Client: The target is cleavage and polyadenylation specificity factor subunit 5, from Onchocercidae.

Target sequence: MTTVTGSKFSTVSSEKNERRCMSSVIRLYPLTNYSVQNNDYEDPPQIFDYKQSLKLRQQYENNGMIRTVQGVLLGHQNSIIHVLLLKNGVGQIQSSKLPEVTLYNSEDEIDGMKRLMAEVMGFKDTAEAVCQIQHVAAKWWRPNFEESIYPYIPSHITKPKEMIKVFVVELPKQTTFTIAKNNALIAAPVFEIYNNISNYGHIIASLPHVLGRFNYLYYP

Starting binder: MSDLPSIKITIKLSDFSPERKRRAIDYMRFLQRRARSGEGRYDVAKFRRRMDDDGDEVLELELR

Consultant: All the structures and outcomes here are computed predictions, and none has been measured.

Client: What does methionine in place of the binder's Ala24 do? This helix alanine rests against target Phe191.

Consultant: The variant ranks lower than the start, which stays as the template, the best design so far. Met24 still meets Phe191, but binder Ile11 loses that ring, and binder Arg23 loses its packing on target Tyr194 and its hydrogen bond to the Asn195 backbone. The longer side chain probably crowds its neighbours.

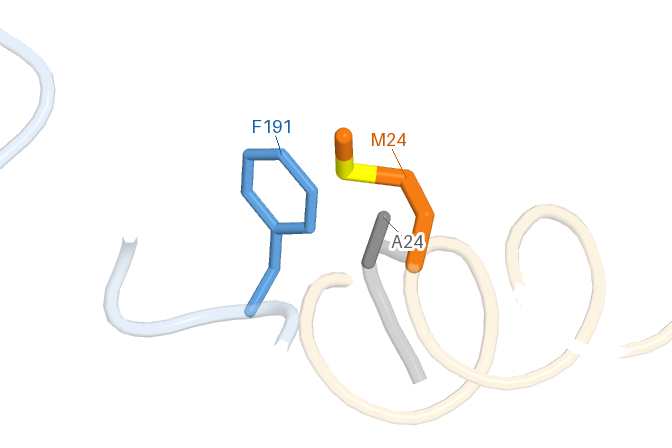
Methionine (orange) in place of Ala24 (gray), with target Phe191 (blue). Only one of the repeated predictions is pictured each time, with dashes for its possible hydrogen bonds; some don't hold up in repeat predictions, and the text doesn't count them.

Client: And glutamine in place of Ser37, a helix residue with no lasting target contact?

Consultant: It ranks about level and is not kept. Gln37 finds no partner either, suggesting the position lies outside the interface. Binder Ile9 slips off target Ser79 at no evident cost.

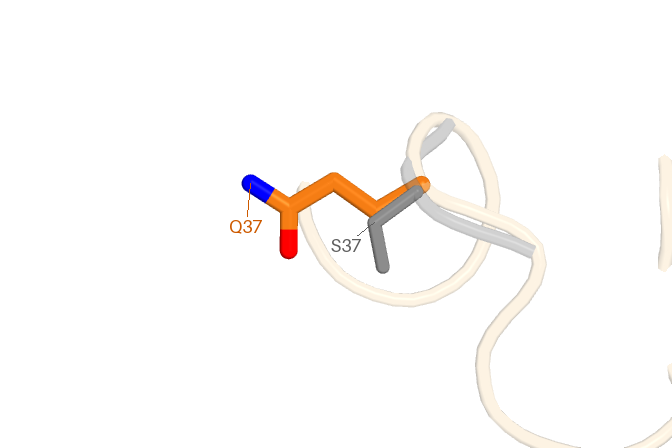
Glutamine in place of Ser37, with the old binder laid onto the new pose.

Client: What about isoleucine in place of Leu4, leucine in place of Arg23 and alanine in place of Arg41? In the loops, Leu4 grazes target Tyr216 and Arg41 lies against target Asn215. From the helix, Arg23 contacts target Phe191, Glu192, Tyr194 and Asn196, and hydrogen-bonds to the backbone of Tyr194 and Asn195.

Consultant: That ranks far lower. Ile4 still grazes Tyr216, Ala41 hardly reaches Asn215, and Leu23 touches only Asn195 and Asn196. A leucine side chain cannot donate hydrogen bonds, a plausible cause, though the three substitutions are not separated.

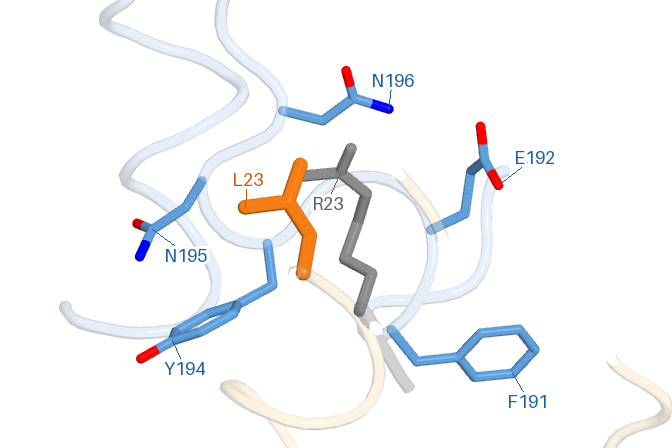
Leucine in place of Arg23, with target Phe191, Glu192, Tyr194, Asn195 and Asn196.

Client: Suppose we have alanine in place of Pro5, tyrosine in place of Ser37 and methionine in place of Arg41. Loop residue Pro5 brushes target Leu217, Ser37 is free, and Arg41 meets target Asn215.

Consultant: The ranking hardly moves, so the template stays. Ala5 and Tyr37 have no stable contacts, while Met41 lies against the target's Arg20 and Asn215 and hydrogen-bonds to them through its own backbone. Binder Phe30 gains target Pro208, and binder Ile9 loses target Ser79. New contacts need not bring a net gain.

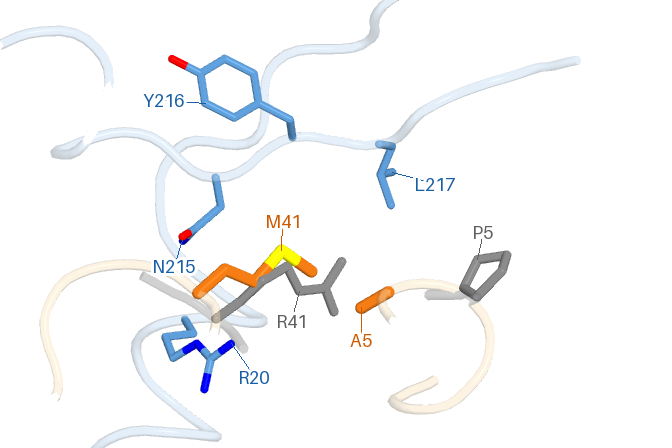
Methionine in place of Arg41 and alanine in place of Pro5, with target Arg20, Asn215, Tyr216 and Leu217.

Client: How about just proline in place of Arg41, beside target Asn215?

Consultant: This ranks higher and becomes the template. Pro41 only skims the target's Arg20, Gly212, Phe214 and Asn215, so contacts do not readily explain the gain. Proline restricts the backbone and may hold the loop in a useful shape.

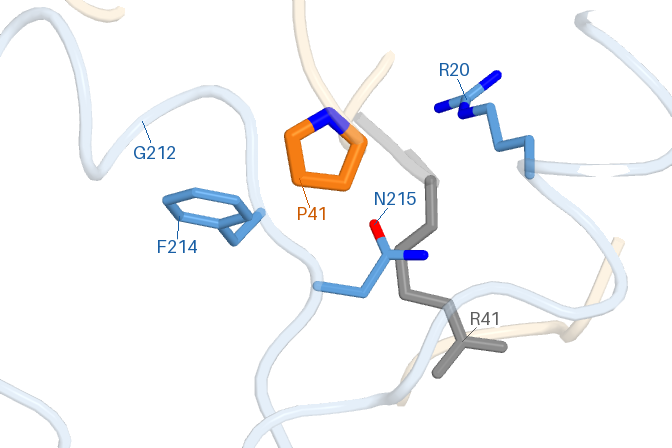
Proline in place of Arg41, with target Arg20, Gly212, Phe214 and Asn215.

Client: What happens with threonine in place of Tyr27? This helix tyrosine nestles among target Val190, Phe191, Tyr194 and Pro208.

Consultant: The variant ranks far lower. It cannot be placed reliably on the target, so its contacts are unknown. Threonine is probably too small to cover the hydrophobic patch that the ring spans.

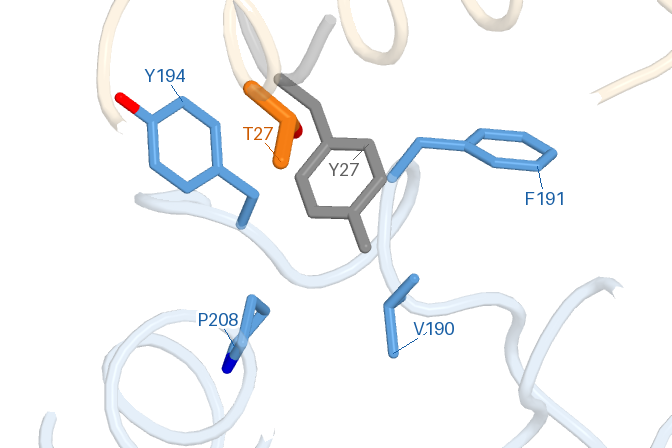
Threonine in place of Tyr27, with target Val190, Phe191, Tyr194 and Pro208.

Client: And threonine in place of Phe30, which leans on target Tyr194 and His209 one helical turn along?

Consultant: It ranks lower. Thr30 touches Tyr194 and hydrogen-bonds to it, and binder Arg23 gains contact with target Phe191, but position 30 no longer reaches His209. The new bond apparently cannot replace a side chain that bridges both rings.

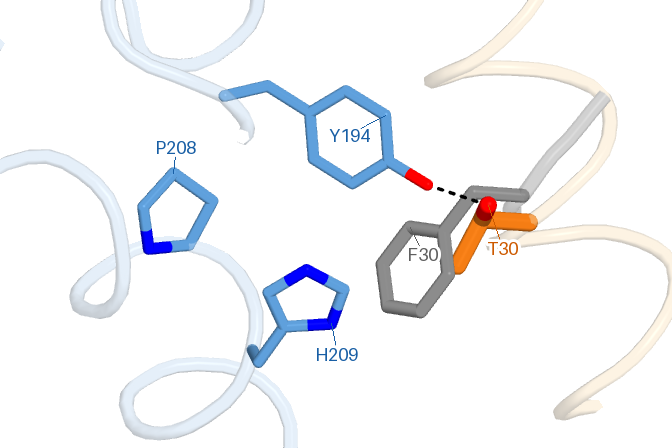
Threonine in place of Phe30, with target Tyr194, Pro208 and His209.

Client: What of threonine in place of Arg23? In this template the arginine lies along target Glu192, Tyr194 and Asn196 and bonds to the backbone of Tyr194 and Asn195.

Consultant: That substitution ranks far lower. Thr23 retains only packing against Tyr194, and the binder shifts: its Leu4 picks up target Leu217, while its Arg34 loses a hydrogen bond to the backbone of target His209. Arginine's reach and hydrogen-bonding tip seem to anchor the helix.

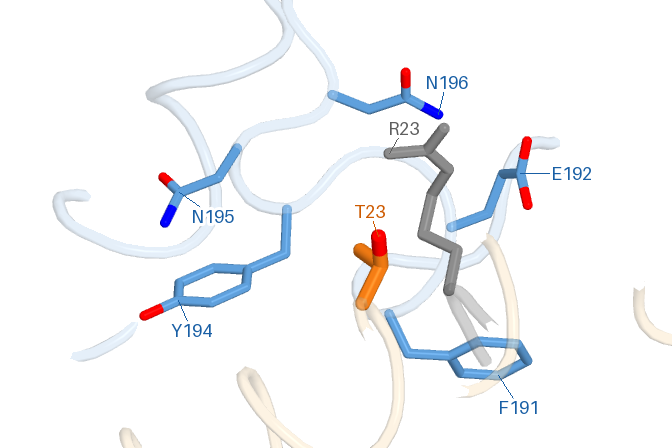
Threonine in place of Arg23, with target Phe191, Glu192, Tyr194, Asn195 and Asn196.

Client: Binder Leu4 now sits against target Asn215. How does alanine in place of Leu4 fare?

Consultant: It ranks lower than the template. Ala4 has no persistent contact, and the binder moves on the target. In this design, leucine may help steady the binder's N-terminal loop.

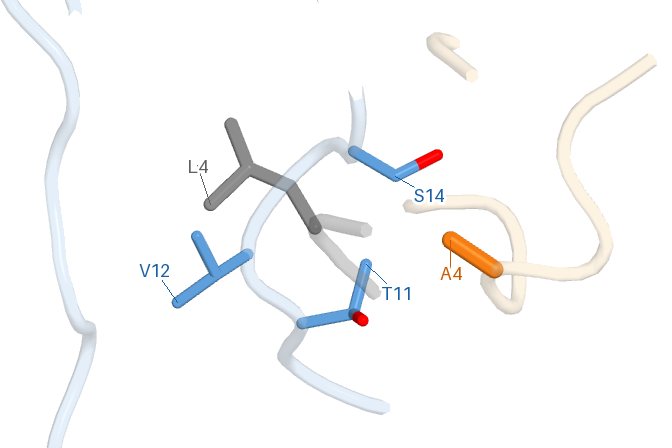
Alanine in place of Leu4, the old binder laid onto the new pose, with target Thr11, Val12 and Ser14.

Client: Consider isoleucine in place of Arg23, with alanine in place of Asp26. The arginine has those same contacts, and Asp26, also on the helix, touches target Tyr194.

Consultant: The pair ranks lower. Ile23 still meets target Glu192, Tyr194 and Asn196, and Ala26 keeps Tyr194, but the bonds to the target backbone are gone. The pose shifts, and binder Arg34 leaves target Gly212. Packing alone seems insufficient at position 23, although Ala26 may also affect the result.

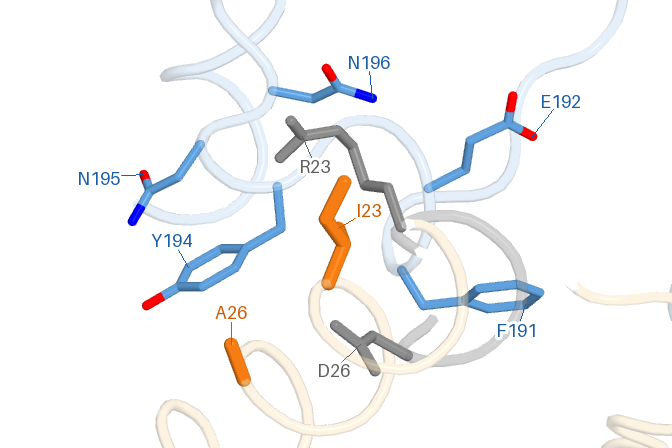
Isoleucine in place of Arg23 and alanine in place of Asp26, with target Phe191, Glu192, Tyr194, Asn195 and Asn196.

Client: What about leucine in place of Tyr27, with lysine in place of Gly40? Tyr27 covers the hydrophobic patch, and loop residue Gly40 brushes the target's Arg20 and Gly212.

Consultant: Together they rank far lower. Leu27 keeps target Val190, Phe191 and Tyr194 but misses Pro208, and Lys40 has no settled partner. As the binder shifts, its Arg20 gains target Phe191 and its Arg23 bonds to target Asn196, but its Leu4, Ile7 and Arg23 lose their packing on target Asn215, Tyr218 and Tyr194, respectively. This fits a need for the large ring at 27, though losing glycine's flexibility could also hurt.

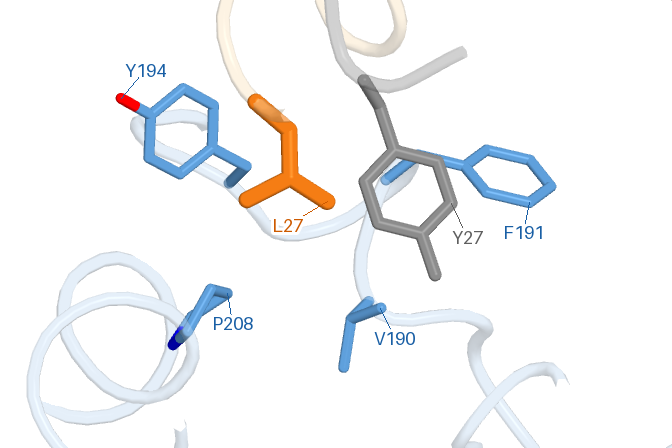
Leucine in place of Tyr27, with target Val190, Phe191, Tyr194 and Pro208.

Client: And leucine in place of Phe30, with glutamine in place of Arg34? Phe30 bridges target Tyr194 and His209. Further along the helix, Arg34 touches target Gly212 and bonds to the His209 backbone.

Consultant: This variant ranks higher, and both substitutions enter the template. Leu30 and Gln34 preserve those contacts. Binder Arg33 adds a hydrogen bond to target Tyr194, binder Glu39 forms a salt bridge with target Arg213, and binder Pro41 settles against target Phe214. Smaller side chains may seat the helix better, and removing a positive charge near Arg213 may help, but neither substitution can take the credit alone.

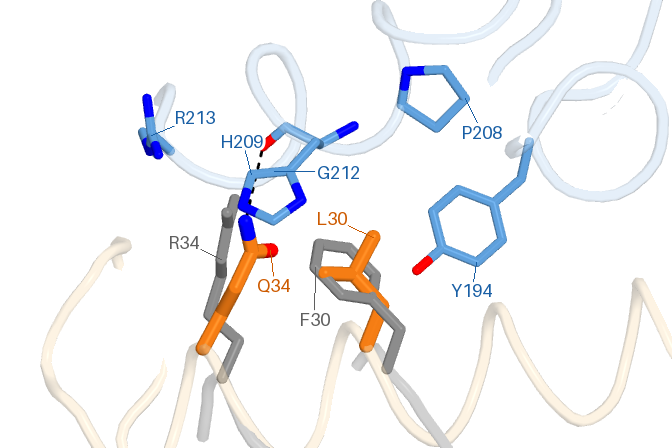
Glutamine in place of Arg34 and leucine in place of Phe30, with target Tyr194, Pro208, His209, Gly212 and Arg213.

Client: What follows from alanine in place of Ile7, lysine in place of Arg23 and tyrosine in place of Gly40? Ile7, on the first strand, meets target Tyr218. Arg23 contacts target Glu192, Tyr194 and Asn196 and bonds to the Tyr194 backbone, while Gly40 skims target Gly212 and Arg213.

Consultant: The combination ranks far lower, with no trustworthy arrangement from which to read contacts. Keeping a positive charge at 23 does not protect this variant, but lost strand packing, lysine's different tip or a crowded loop could each be responsible.

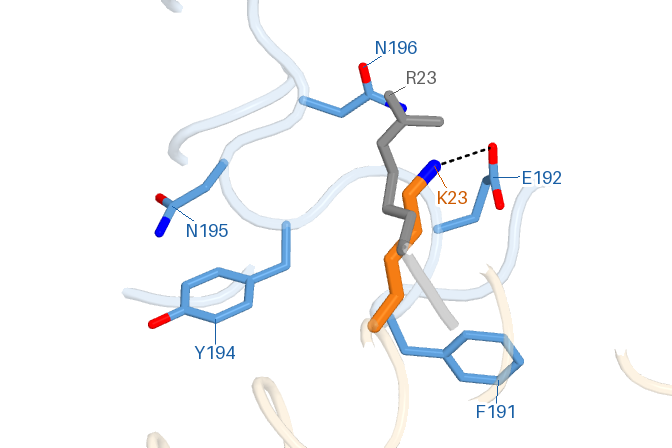
Lysine in place of Arg23, with target Phe191, Glu192, Tyr194, Asn195 and Asn196.

Client: How about asparagine in place of Asp3, leucine in place of Ile7 and threonine in place of Val44? Ile7 touches target Tyr218, while Asp3 in the opening loop and Val44 on the second strand have no regular target partner.

Consultant: It ranks higher, and all three pass into the template. Leu7 keeps Tyr218, Asn3 and Thr44 remain unengaged, and binder Ile9 loses target Ser79. These contacts do not explain the improvement or show which substitution matters.

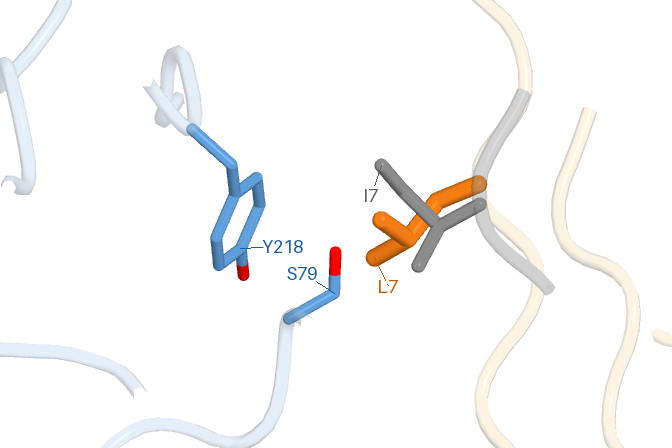
Leucine in place of Ile7, with target Ser79 and Tyr218.

Client: Take methionine in place of Leu4, with tryptophan in place of Ala24. Leu4 now lies against target Asn215 and Leu217, and Ala24 against target Phe191.

Consultant: That ranks lower. The pose changes, with Met4 moving to target Ser79 and Tyr218, and binder Leu7 trading Tyr218 for target Asn78 and Ile80. Trp24 touches target Phe191 and Glu192 and hydrogen-bonds to the latter, whose backbone gains a bond from binder Arg23. Yet binder Ile11 and Phe16 both lose Phe191. As with Met24, bulk here probably displaces neighbours, though Met4 may contribute.

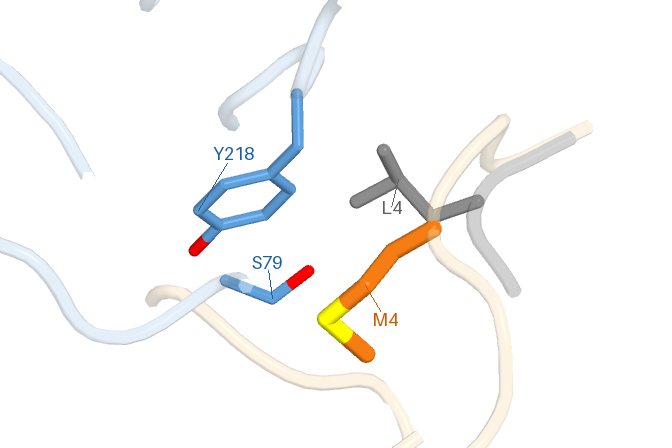
Methionine in place of Leu4, the old binder laid onto the new pose, with target Ser79 and Tyr218.

Client: What does alanine in place of Leu4 do on this template, where the leucine contacts target Asn215 and Leu217?

Consultant: The rank is essentially unchanged, and the template keeps leucine. Ala4 again holds nothing steadily. Since the same substitution ranks lower on an earlier template, the intervening changes may make this loop contact dispensable.

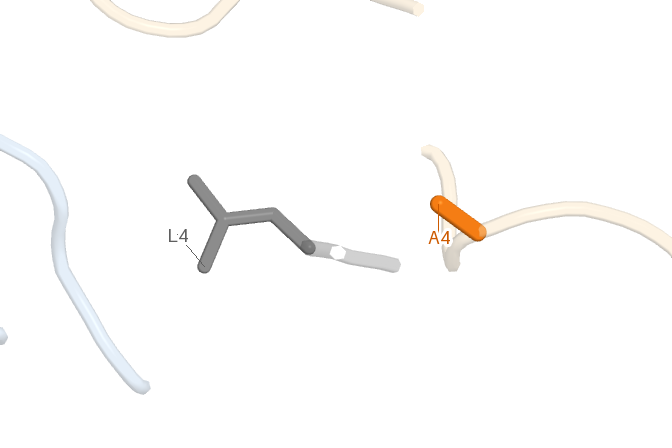
Alanine in place of Leu4, with the old binder laid onto the new pose.

Client: And proline in place of Ile11, which reaches target Phe191 from the first strand?

Consultant: It ranks far lower. Pro11 makes no lasting contact, and the binder adopts a different pose. Proline lacks the backbone hydrogen used in strand pairing, so it may disturb the fold as well as remove the packing against Phe191.

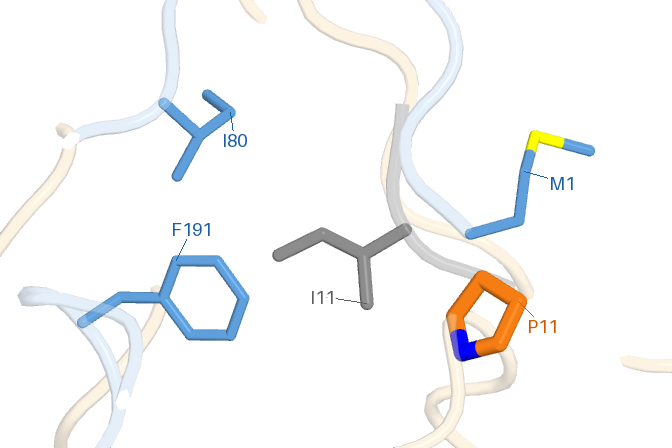
Proline in place of Ile11, with target Met1, Ile80 and Phe191.

Client: Which design is best overall?

Consultant: The template carrying Asn3, Leu7, Leu30, Gln34, Pro41 and Thr44. It ranks far higher than the start, and its interface is predicted with confidence.

Final sequence: MSNLPSLKITIKLSDFSPERKRRAIDYMRLLQRQARSGEGPYDTAKFRRRMDDDGDEVLELELR

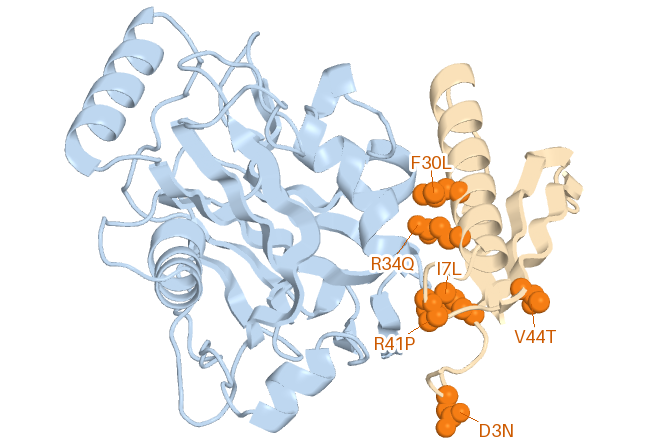
The whole final complex, with the target pale blue, the binder pale orange and side chains that differ from the start as orange spheres.

Client: So what does this target want from a binder?

Consultant: The predictions favor a helix covering target Val190, Phe191, Tyr194 and Pro208 with a large aromatic residue, Tyr27. Binder Ile11, Phe16 and a small Ala24 gather around Phe191. Beside them, binder Arg23 reaches the Tyr194 backbone, and binder Arg20, never varied, pairs with target Glu192.

Further along, they favor a hydrophobic residue at binder position 30 long enough to bridge target Tyr194 and His209, a hydrogen-bond donor at 34 for the His209 backbone, and proline at 41. In the best design, binder Glu39 also pairs with target Arg213, while the aliphatic Leu7 and Ile9 cover target Tyr218 and Ile80.

They argue against shrinking binder Tyr27, replacing Arg23, adding bulk at 24, or putting threonine at 30 or proline at 11. Position 37 appears tolerant, and the value of Leu4 depends on the rest of the design.